# Design review: a minibinder against Hahella HCH_06357

The target was the UPF0235 protein HCH_06357 from Hahella.

Target sequence: MSDPAASRCVSLQDEQTLILQCHLQPGAKKDEIVGTHGDALKIKISAPPIDGRANQQLVRFLAKLCRVKQQDVQILAGESSRQKRIRVQNLTDIPKLLKPYI

Starting binder: SVAERLRKAFAPFAEDYRKEAMQSSPDETLSEVLMRFMKKYRPQLRAAAKKQGVPLNTQEDIKAFVEVAYAFFKDIFEEVVKEKKAAAQ

Modelled complex:
């Protein structure tokens, strides 16, 4: 348990699957990746944190960014939290905006 | 280089991919056809990469695999799209 290289906010689980540790900021002007917050990728989302709207918009944003279907983006943990663990499946390319974090 | 070894690994699959791309619908994107192809041929593609010295055990090797595959098969897909357009005239 002394592998410090394991602390990544974005990782490839395999050649077609990304795992993201995210810190979500809802109610923003636009959807964007704005850097890191601790071990998490900091993401602004243009939807309010009401009735699952921010989660829905996050899924749309990541699906578009990764060129996958929305059903290929799953919130694995933190459904009701700003701290989220997300899986993106059926990846065929690594999004340019995510490359610095892998 | 890892990229050259991966291109060598993927070269035998070029004709199989061309066939998949030729049979794809006009509404399908490069990413959709490539995703289907990579799922269908995953064991063979991974074995070919391993044979070329890229066993996909590190983030760096997996990242290279994805990037090289996309670039390699993109050129084939674009050729097929041009061929389909020419045939439809």
């Amino acid at each position: 348990m002394s592998d410090p290289a394991a602390s990544r906010c974005v990782s490839l689980q395999d050649e077609q699957t990304l795992i993201l540790q995210c810190h979500l900021q809802p109610g923003a002007k636009k959807d964007e990746i704005v850097g890191t917050h601790g071990d998490a990728l900091k993401i602004k989302i243009s939807a309010p944190p009401i009735d699952g709207r921010a989660n829905q918009q996050l899924v749309r944003f990541l699906a578009k960014l990764c060129r996958v279907k929305q059903q290929d983006v799953q919130i694995l943990a933190g459904e009701s939290s700003r701290q989220k663990r997300i899986r993106v499946q059926n990846l065929t390319d690594i999004p340019k905006l995510l490359k610095p974090y892998i | 280089s890892v990229a050259e070894r991966l291109r060598k690994a993927f070269a035998p699959f070029a004709e199989d991919y061309r066939k998949e791309a030729m049979q794809s619908s006009p509404d399908e994107t490069l990413s959709e056809v490539l995703m289907r192809f990579m799922k269908k041929y995953r064991p063979q593609l991974r074995a070919a990469a391993k044979k070329q010295g890229v066993p996909l055990n590190t983030q760096e090797d997996i990242k290279a695999f994805v990037e090289v595959a996309y670039a390699f098969f993109k050129d084939i897909f674009e050729e097929v799209v041009k061929e389909k357009k020419a045939a439809a005239q």

All structures and binding outcomes here are computational predictions, and none was checked by experiment.

## Step 1: Y70R

Binder Y70, on helix 3, rested against target D93. With arginine in its place, computed binding went down sharply. The variant had no reliable placement on the target, suggesting that a positive charge near D93 could not replace the aromatic ring. The starting design remained the parent.

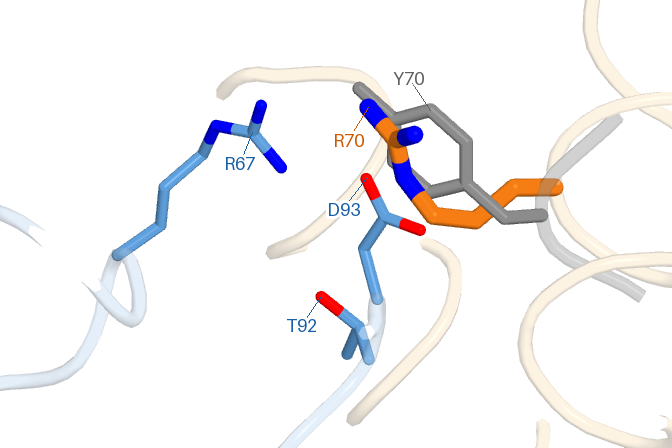
Y70R laid onto the parent's pose, with the old side chain gray, the new one orange, and target R67, T92 and D93 blue. In every panel, a dashed line is a polar contact in that particular model; the text counts only contacts that most of the models share.

## Step 2: R42M and Q59H

On binder helix 2, R42 formed a salt bridge with target E15 and a hydrogen bond to Q16. On helix 3, Q59 lay against target S11 and L12 and hydrogen-bonded to the L12 backbone. Replacing them with methionine and histidine sent computed binding far down. No dependable pose emerged, and the effects of the two substitutions could not be separated.

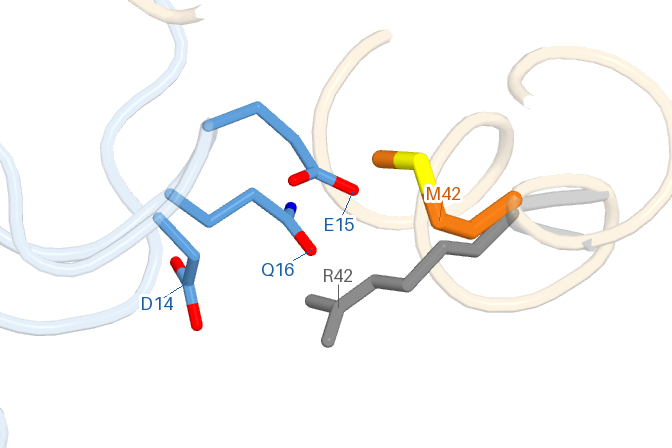
R42M overlaid on the parent's pose beside target D14, E15 and Q16.

## Step 3: R42L

This step changed only binder R42, the partner of target E15 and Q16, to leucine. Computed binding fell steeply, and the binder's position became uncertain. Leucine offers neither charge nor hydrogen bonds, which probably left this acidic target loop without a partner it needed.

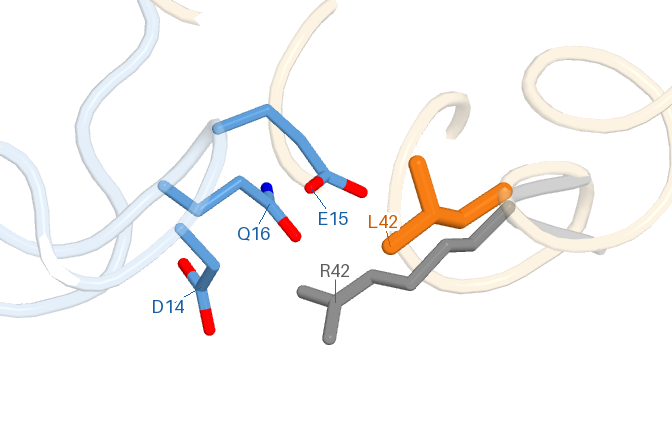
R42L superimposed on the parent's pose near target D14, E15 and Q16.

## Step 4: M35Q and K63V

Binder M35, on helix 2, touched target N90 and T92, while K63, on helix 3, touched target I94. They became glutamine and valine, and computed binding went up by a wide margin.

Q35 kept the methionine's contacts and added hydrogen bonds to the backbone of target R67 and N90. V63 met both L12 and I94 of the target, and binder R46 settled against target E15. An amide plausibly suited the exposed backbone, as valine suited the hydrophobic patch, but neither substitution was tested alone. Both were carried forward in the new parent.

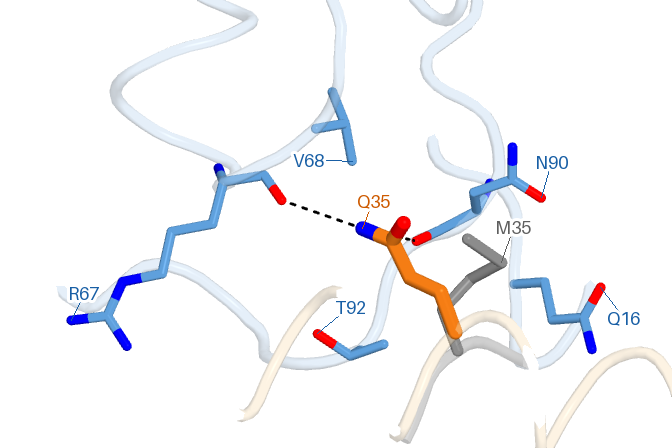
M35Q among target Q16, R67, V68, N90 and T92.

## Step 5: I62V

In the parent, I62 on helix 3 lay against target L12, D14 and E15. Shortening it to valine brought computed binding down. V62 still reached L12 and E15 but lost D14, and that reduced coverage apparently outweighed a hydrogen bond gained between binder S31 and target T92.

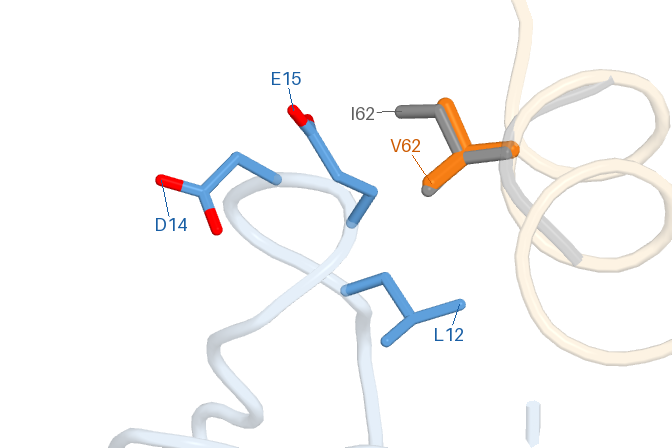
I62V beside target L12, D14 and E15.

## Step 6: R46E

Binder R46, on helix 2, leaned on target E15 and formed a salt bridge with it. When glutamate reversed the charge, computed binding dropped heavily. The complex could not be modelled with confidence, most likely because an attraction to E15 had become a repulsion.

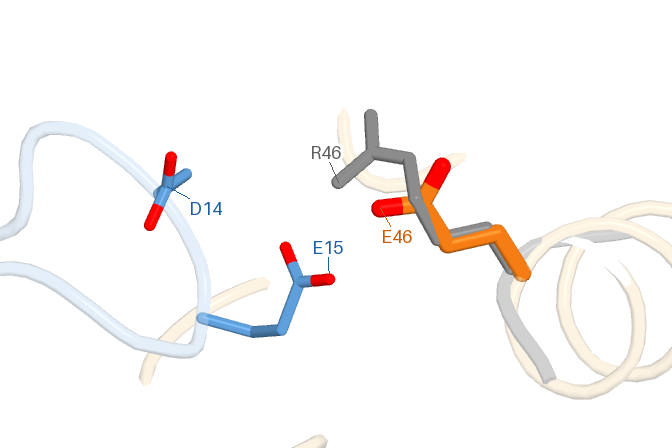
R46E laid onto the parent's pose next to target D14 and E15.

## Step 7: L56G

L56, in a binder loop, only grazed target E15 and was replaced with glycine. Computed binding went down. G56 made no lasting contact with the target, but so marginal a loss explains little; glycine may instead have loosened the loop leading into helix 3.

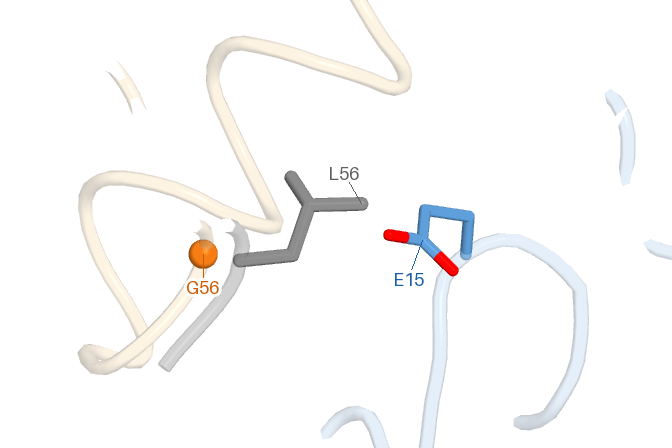
L56G with target E15.

## Step 8: R46L

Here the binder's R46, salt-bridged to target E15, became an uncharged leucine. The substitution lowered computed binding. L46 scarcely reached E15, and binder I62 lost contact with target D14. The penalty was milder than with glutamate, consistent with removing an attraction without adding a repulsion.

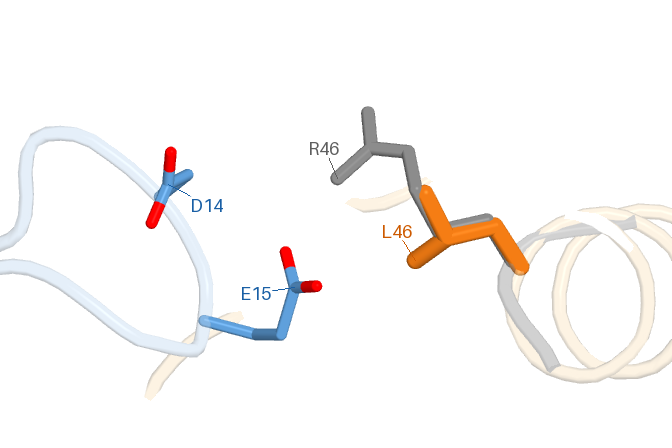
R46L near target D14 and E15.

## Step 9: I62L

Binder I62, in contact with target L12, D14 and E15, was exchanged for its isomer leucine. Computed binding went up. L62 touched the same residues, so the contacts alone did not explain the gain. Leucine branches farther from the backbone and may have fitted more comfortably or steadied the helix. This variant became the parent.

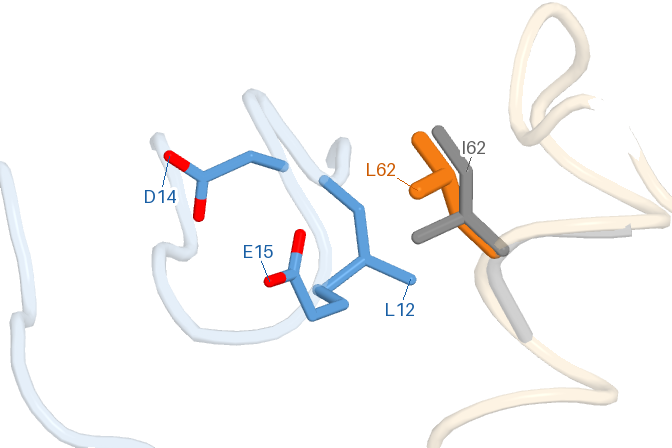
I62L against target L12, D14 and E15.

## Step 10: L62Y

Tyrosine replaced the binder's new L62, which sat against target L12, D14 and E15. A large fall in computed binding followed. Y62 kept those neighbours and added target Q13, and binder M38 reached target Q16, but binder E67 no longer lay against target K99. The ring was probably too bulky for the site, despite the added contacts.

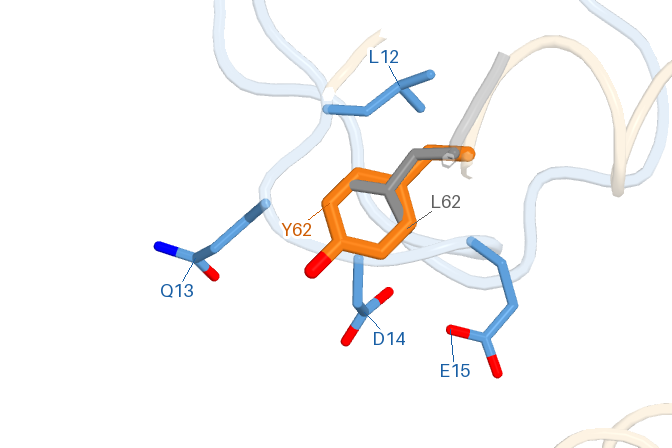
L62Y alongside target L12, Q13, D14 and E15.

## Step 11: S31W and F65H

Binder S31, on helix 2, lightly brushed target R67 and T92, and F65, on helix 3, rested on target E15. With tryptophan and histidine in their places, computed binding went far down. No trustworthy pose was found. Crowding at 31 or poorer packing at 65 could have been responsible, and this step did not distinguish them.

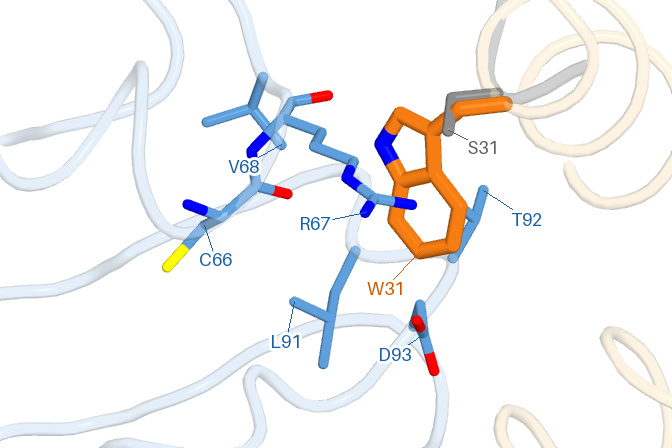
S31W overlaid on the parent's pose, with target residues including R67, L91, T92 and D93.

## Step 12: Y70M

In this parent, Y70 hydrogen-bonded to target R67 and lay against D93. Substituting methionine moved computed binding down. M70 touched target T92 and D93 but lost the hydrogen bond. Contacts gained elsewhere, from binder R42 to target E15 and from binder Q59 and V63 to target I102, did not compensate. Together with Y70R, this suggested that the site preferred a rigid ring with a hydroxyl to a flexible chain.

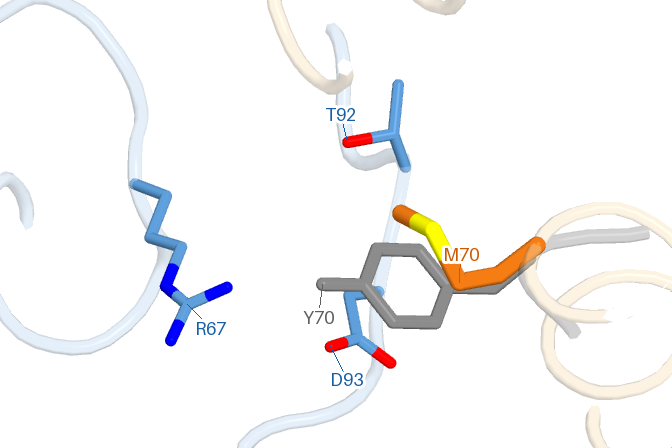
Y70M beside target R67, T92 and D93.

## Step 13: V63N

Binder V63, nestled against target L12 and I94, was changed to asparagine. Computed binding declined steeply. N63 retained I94 but lost L12, and binder E67 lost its packing against target K99, although binder K39 gained a hydrogen bond to target N90. A polar amide seemed poorly matched to this hydrophobic patch.

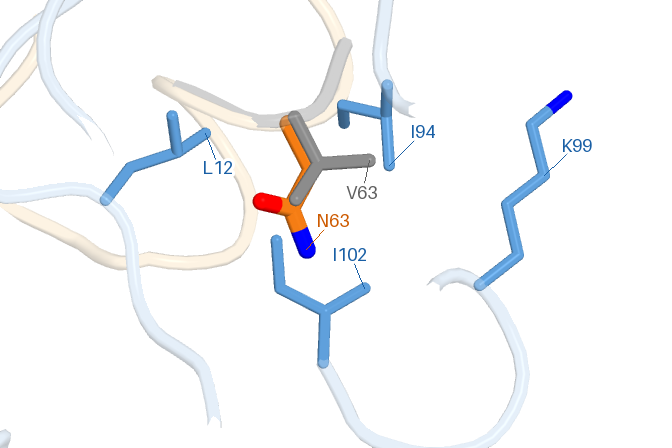
V63N with target L12, I94, K99 and I102.

## Step 14: L62F

Phenylalanine took the place of binder L62 against target L12, D14 and E15. This drove computed binding down sharply. F62 kept the same neighbours, but as with tyrosine, packing between binder E67 and target K99 disappeared. The shared result pointed to ring bulk, more than the tyrosine hydroxyl, as the likely problem.

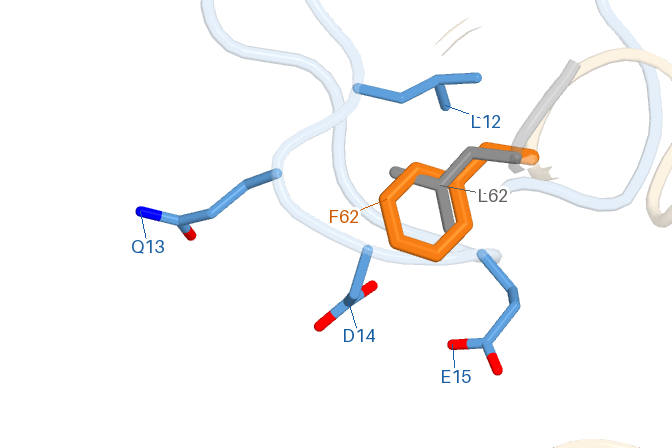
L62F next to target L12, Q13, D14 and E15.

## Step 15: S31T and E67Q

Binder S31, in faint contact with target R67 and T92, became threonine. E67 on helix 3, which lay against target K99 in a salt bridge, became glutamine. Computed binding stayed about level.

T31 remained peripheral, and Q67 only skimmed target I94 and K99. Binder R42 gained packing against target E15, while Q35 lost its packing against target N90. The K99 salt bridge appeared dispensable, though the substitutions might have offset each other. Neither was kept.

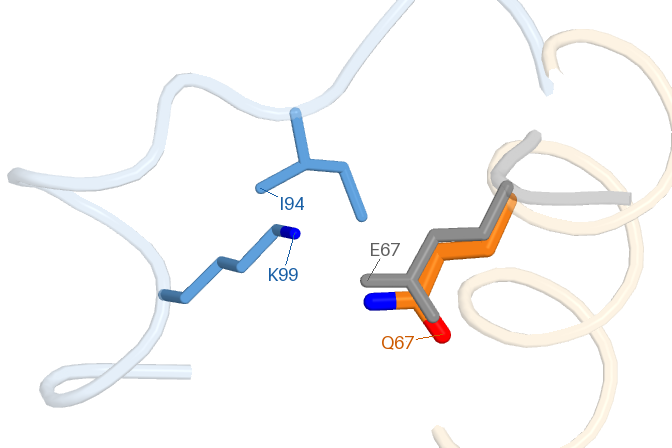
E67Q near target I94 and K99.

## Step 16: A69R

Binder A69, on helix 3, had no persistent contact with the target. With arginine there, computed binding rose. R69 hydrogen-bonded to the backbone of target E15 and L91, its long side chain presumably reaching carbonyls that alanine could not. Binder S31 also gained a hydrogen bond to target T92, and M38 met target Q16 and T92. Binder E67 lost packing against target K99 but kept the salt bridge. The variant became the parent.

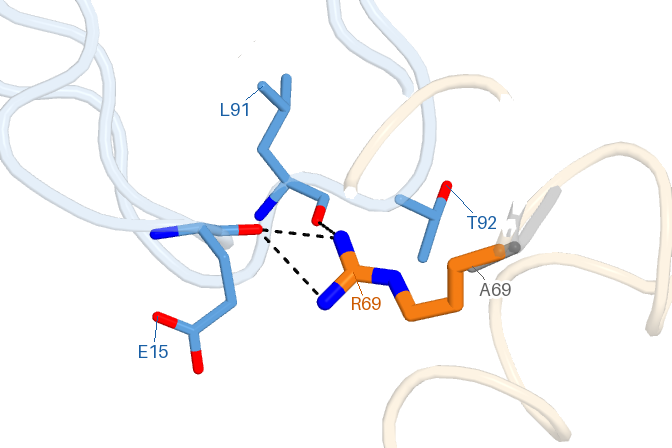
A69R with target E15, L91 and T92.

## Step 17: P55E

P55, a binder loop residue with no regular target partner, was replaced with glutamate. Computed binding was essentially unchanged. E55 also stayed clear of the target, which probably explained the indifference, and the parent was retained.

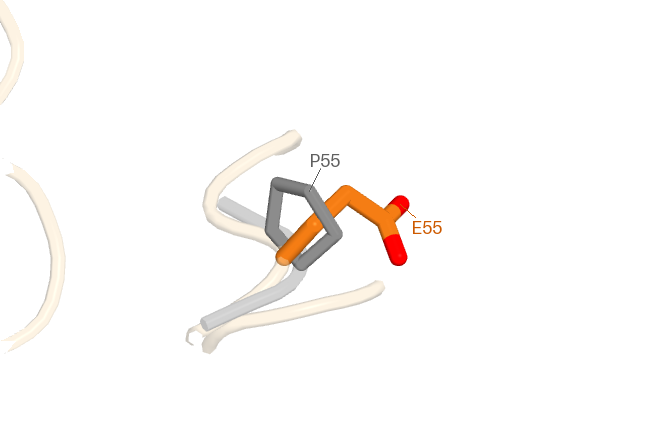
P55E, with no target residue near enough to draw.

## Step 18: R69L

Leucine replaced binder R69, which hydrogen-bonded to the backbone of target E15 and L91. Computed binding went down a long way. L69 touched E15 without those bonds, and the binder shifted. Binder S31 and L34 lost their contacts with target T92, and Q35 lost its bond to the target R67 backbone. Instead, binder L30 met T92, while L34 and Q35 engaged target Q16. Since alanine had been tolerated, leucine's fault was probably nonpolar bulk against polar backbone, on top of the lost bonds.

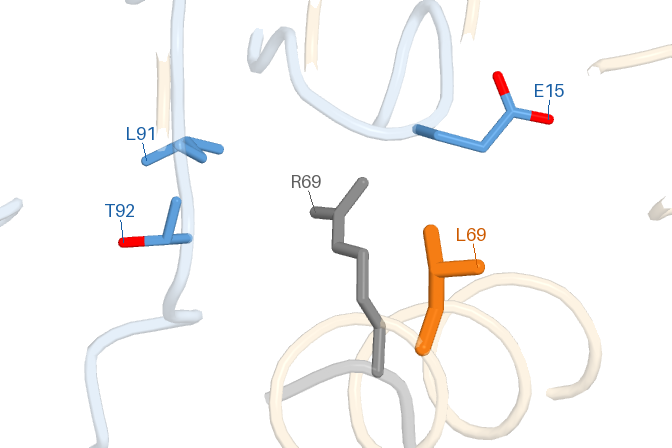
R69L beside target E15, L91 and T92.

## The final design and what the target wants

The best design was the parent from step 16, carrying M35Q, I62L, K63V and A69R. Its computed binding was far above that of the start, and its interface was predicted with confidence.

Final binder: SVAERLRKAFAPFAEDYRKEAMQSSPDETLSEVLQRFMKKYRPQLRAAAKKQGVPLNTQEDLVAFVEVRYAFFKDIFEEVVKEKKAAAQ

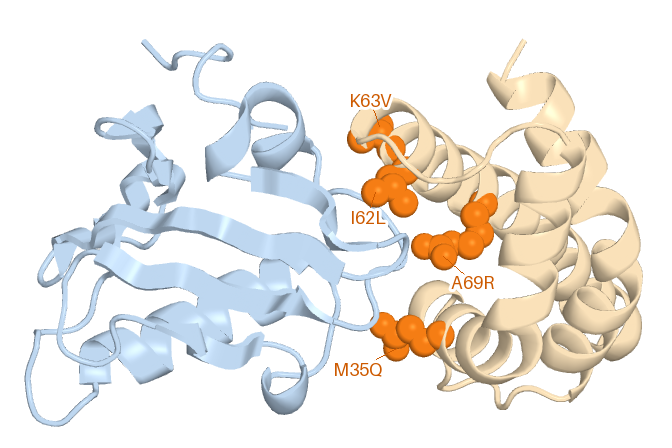
The final complex, with the target pale blue, the binder pale orange, and side chains that differ from the start as orange spheres.

The predictions favored arginines at binder positions 42 and 46, facing the target's acidic D14 and E15. They also favored side chains that hydrogen-bond to target backbone, as R69 did at E15 and L91. Binder Q35 and Q59 played similar roles, though neither was varied alone. Around target L12 and I94, the preference was for medium-sized aliphatic residues, with leucine at binder position 62 and valine at 63 beside V66. Tyrosine did best at 70, against target R67, T92 and D93, while binder L34, M38 and F65 supplied further packing.

The predictions disfavored removing the positive charge at binder 42 or 46, shrinking 62 or giving it a ring, and placing glycine at 56, asparagine at 63, leucine at 69 or a flexible chain at 70. Position 55, and conservative substitutions at 31 and 67, appeared to offer the most freedom.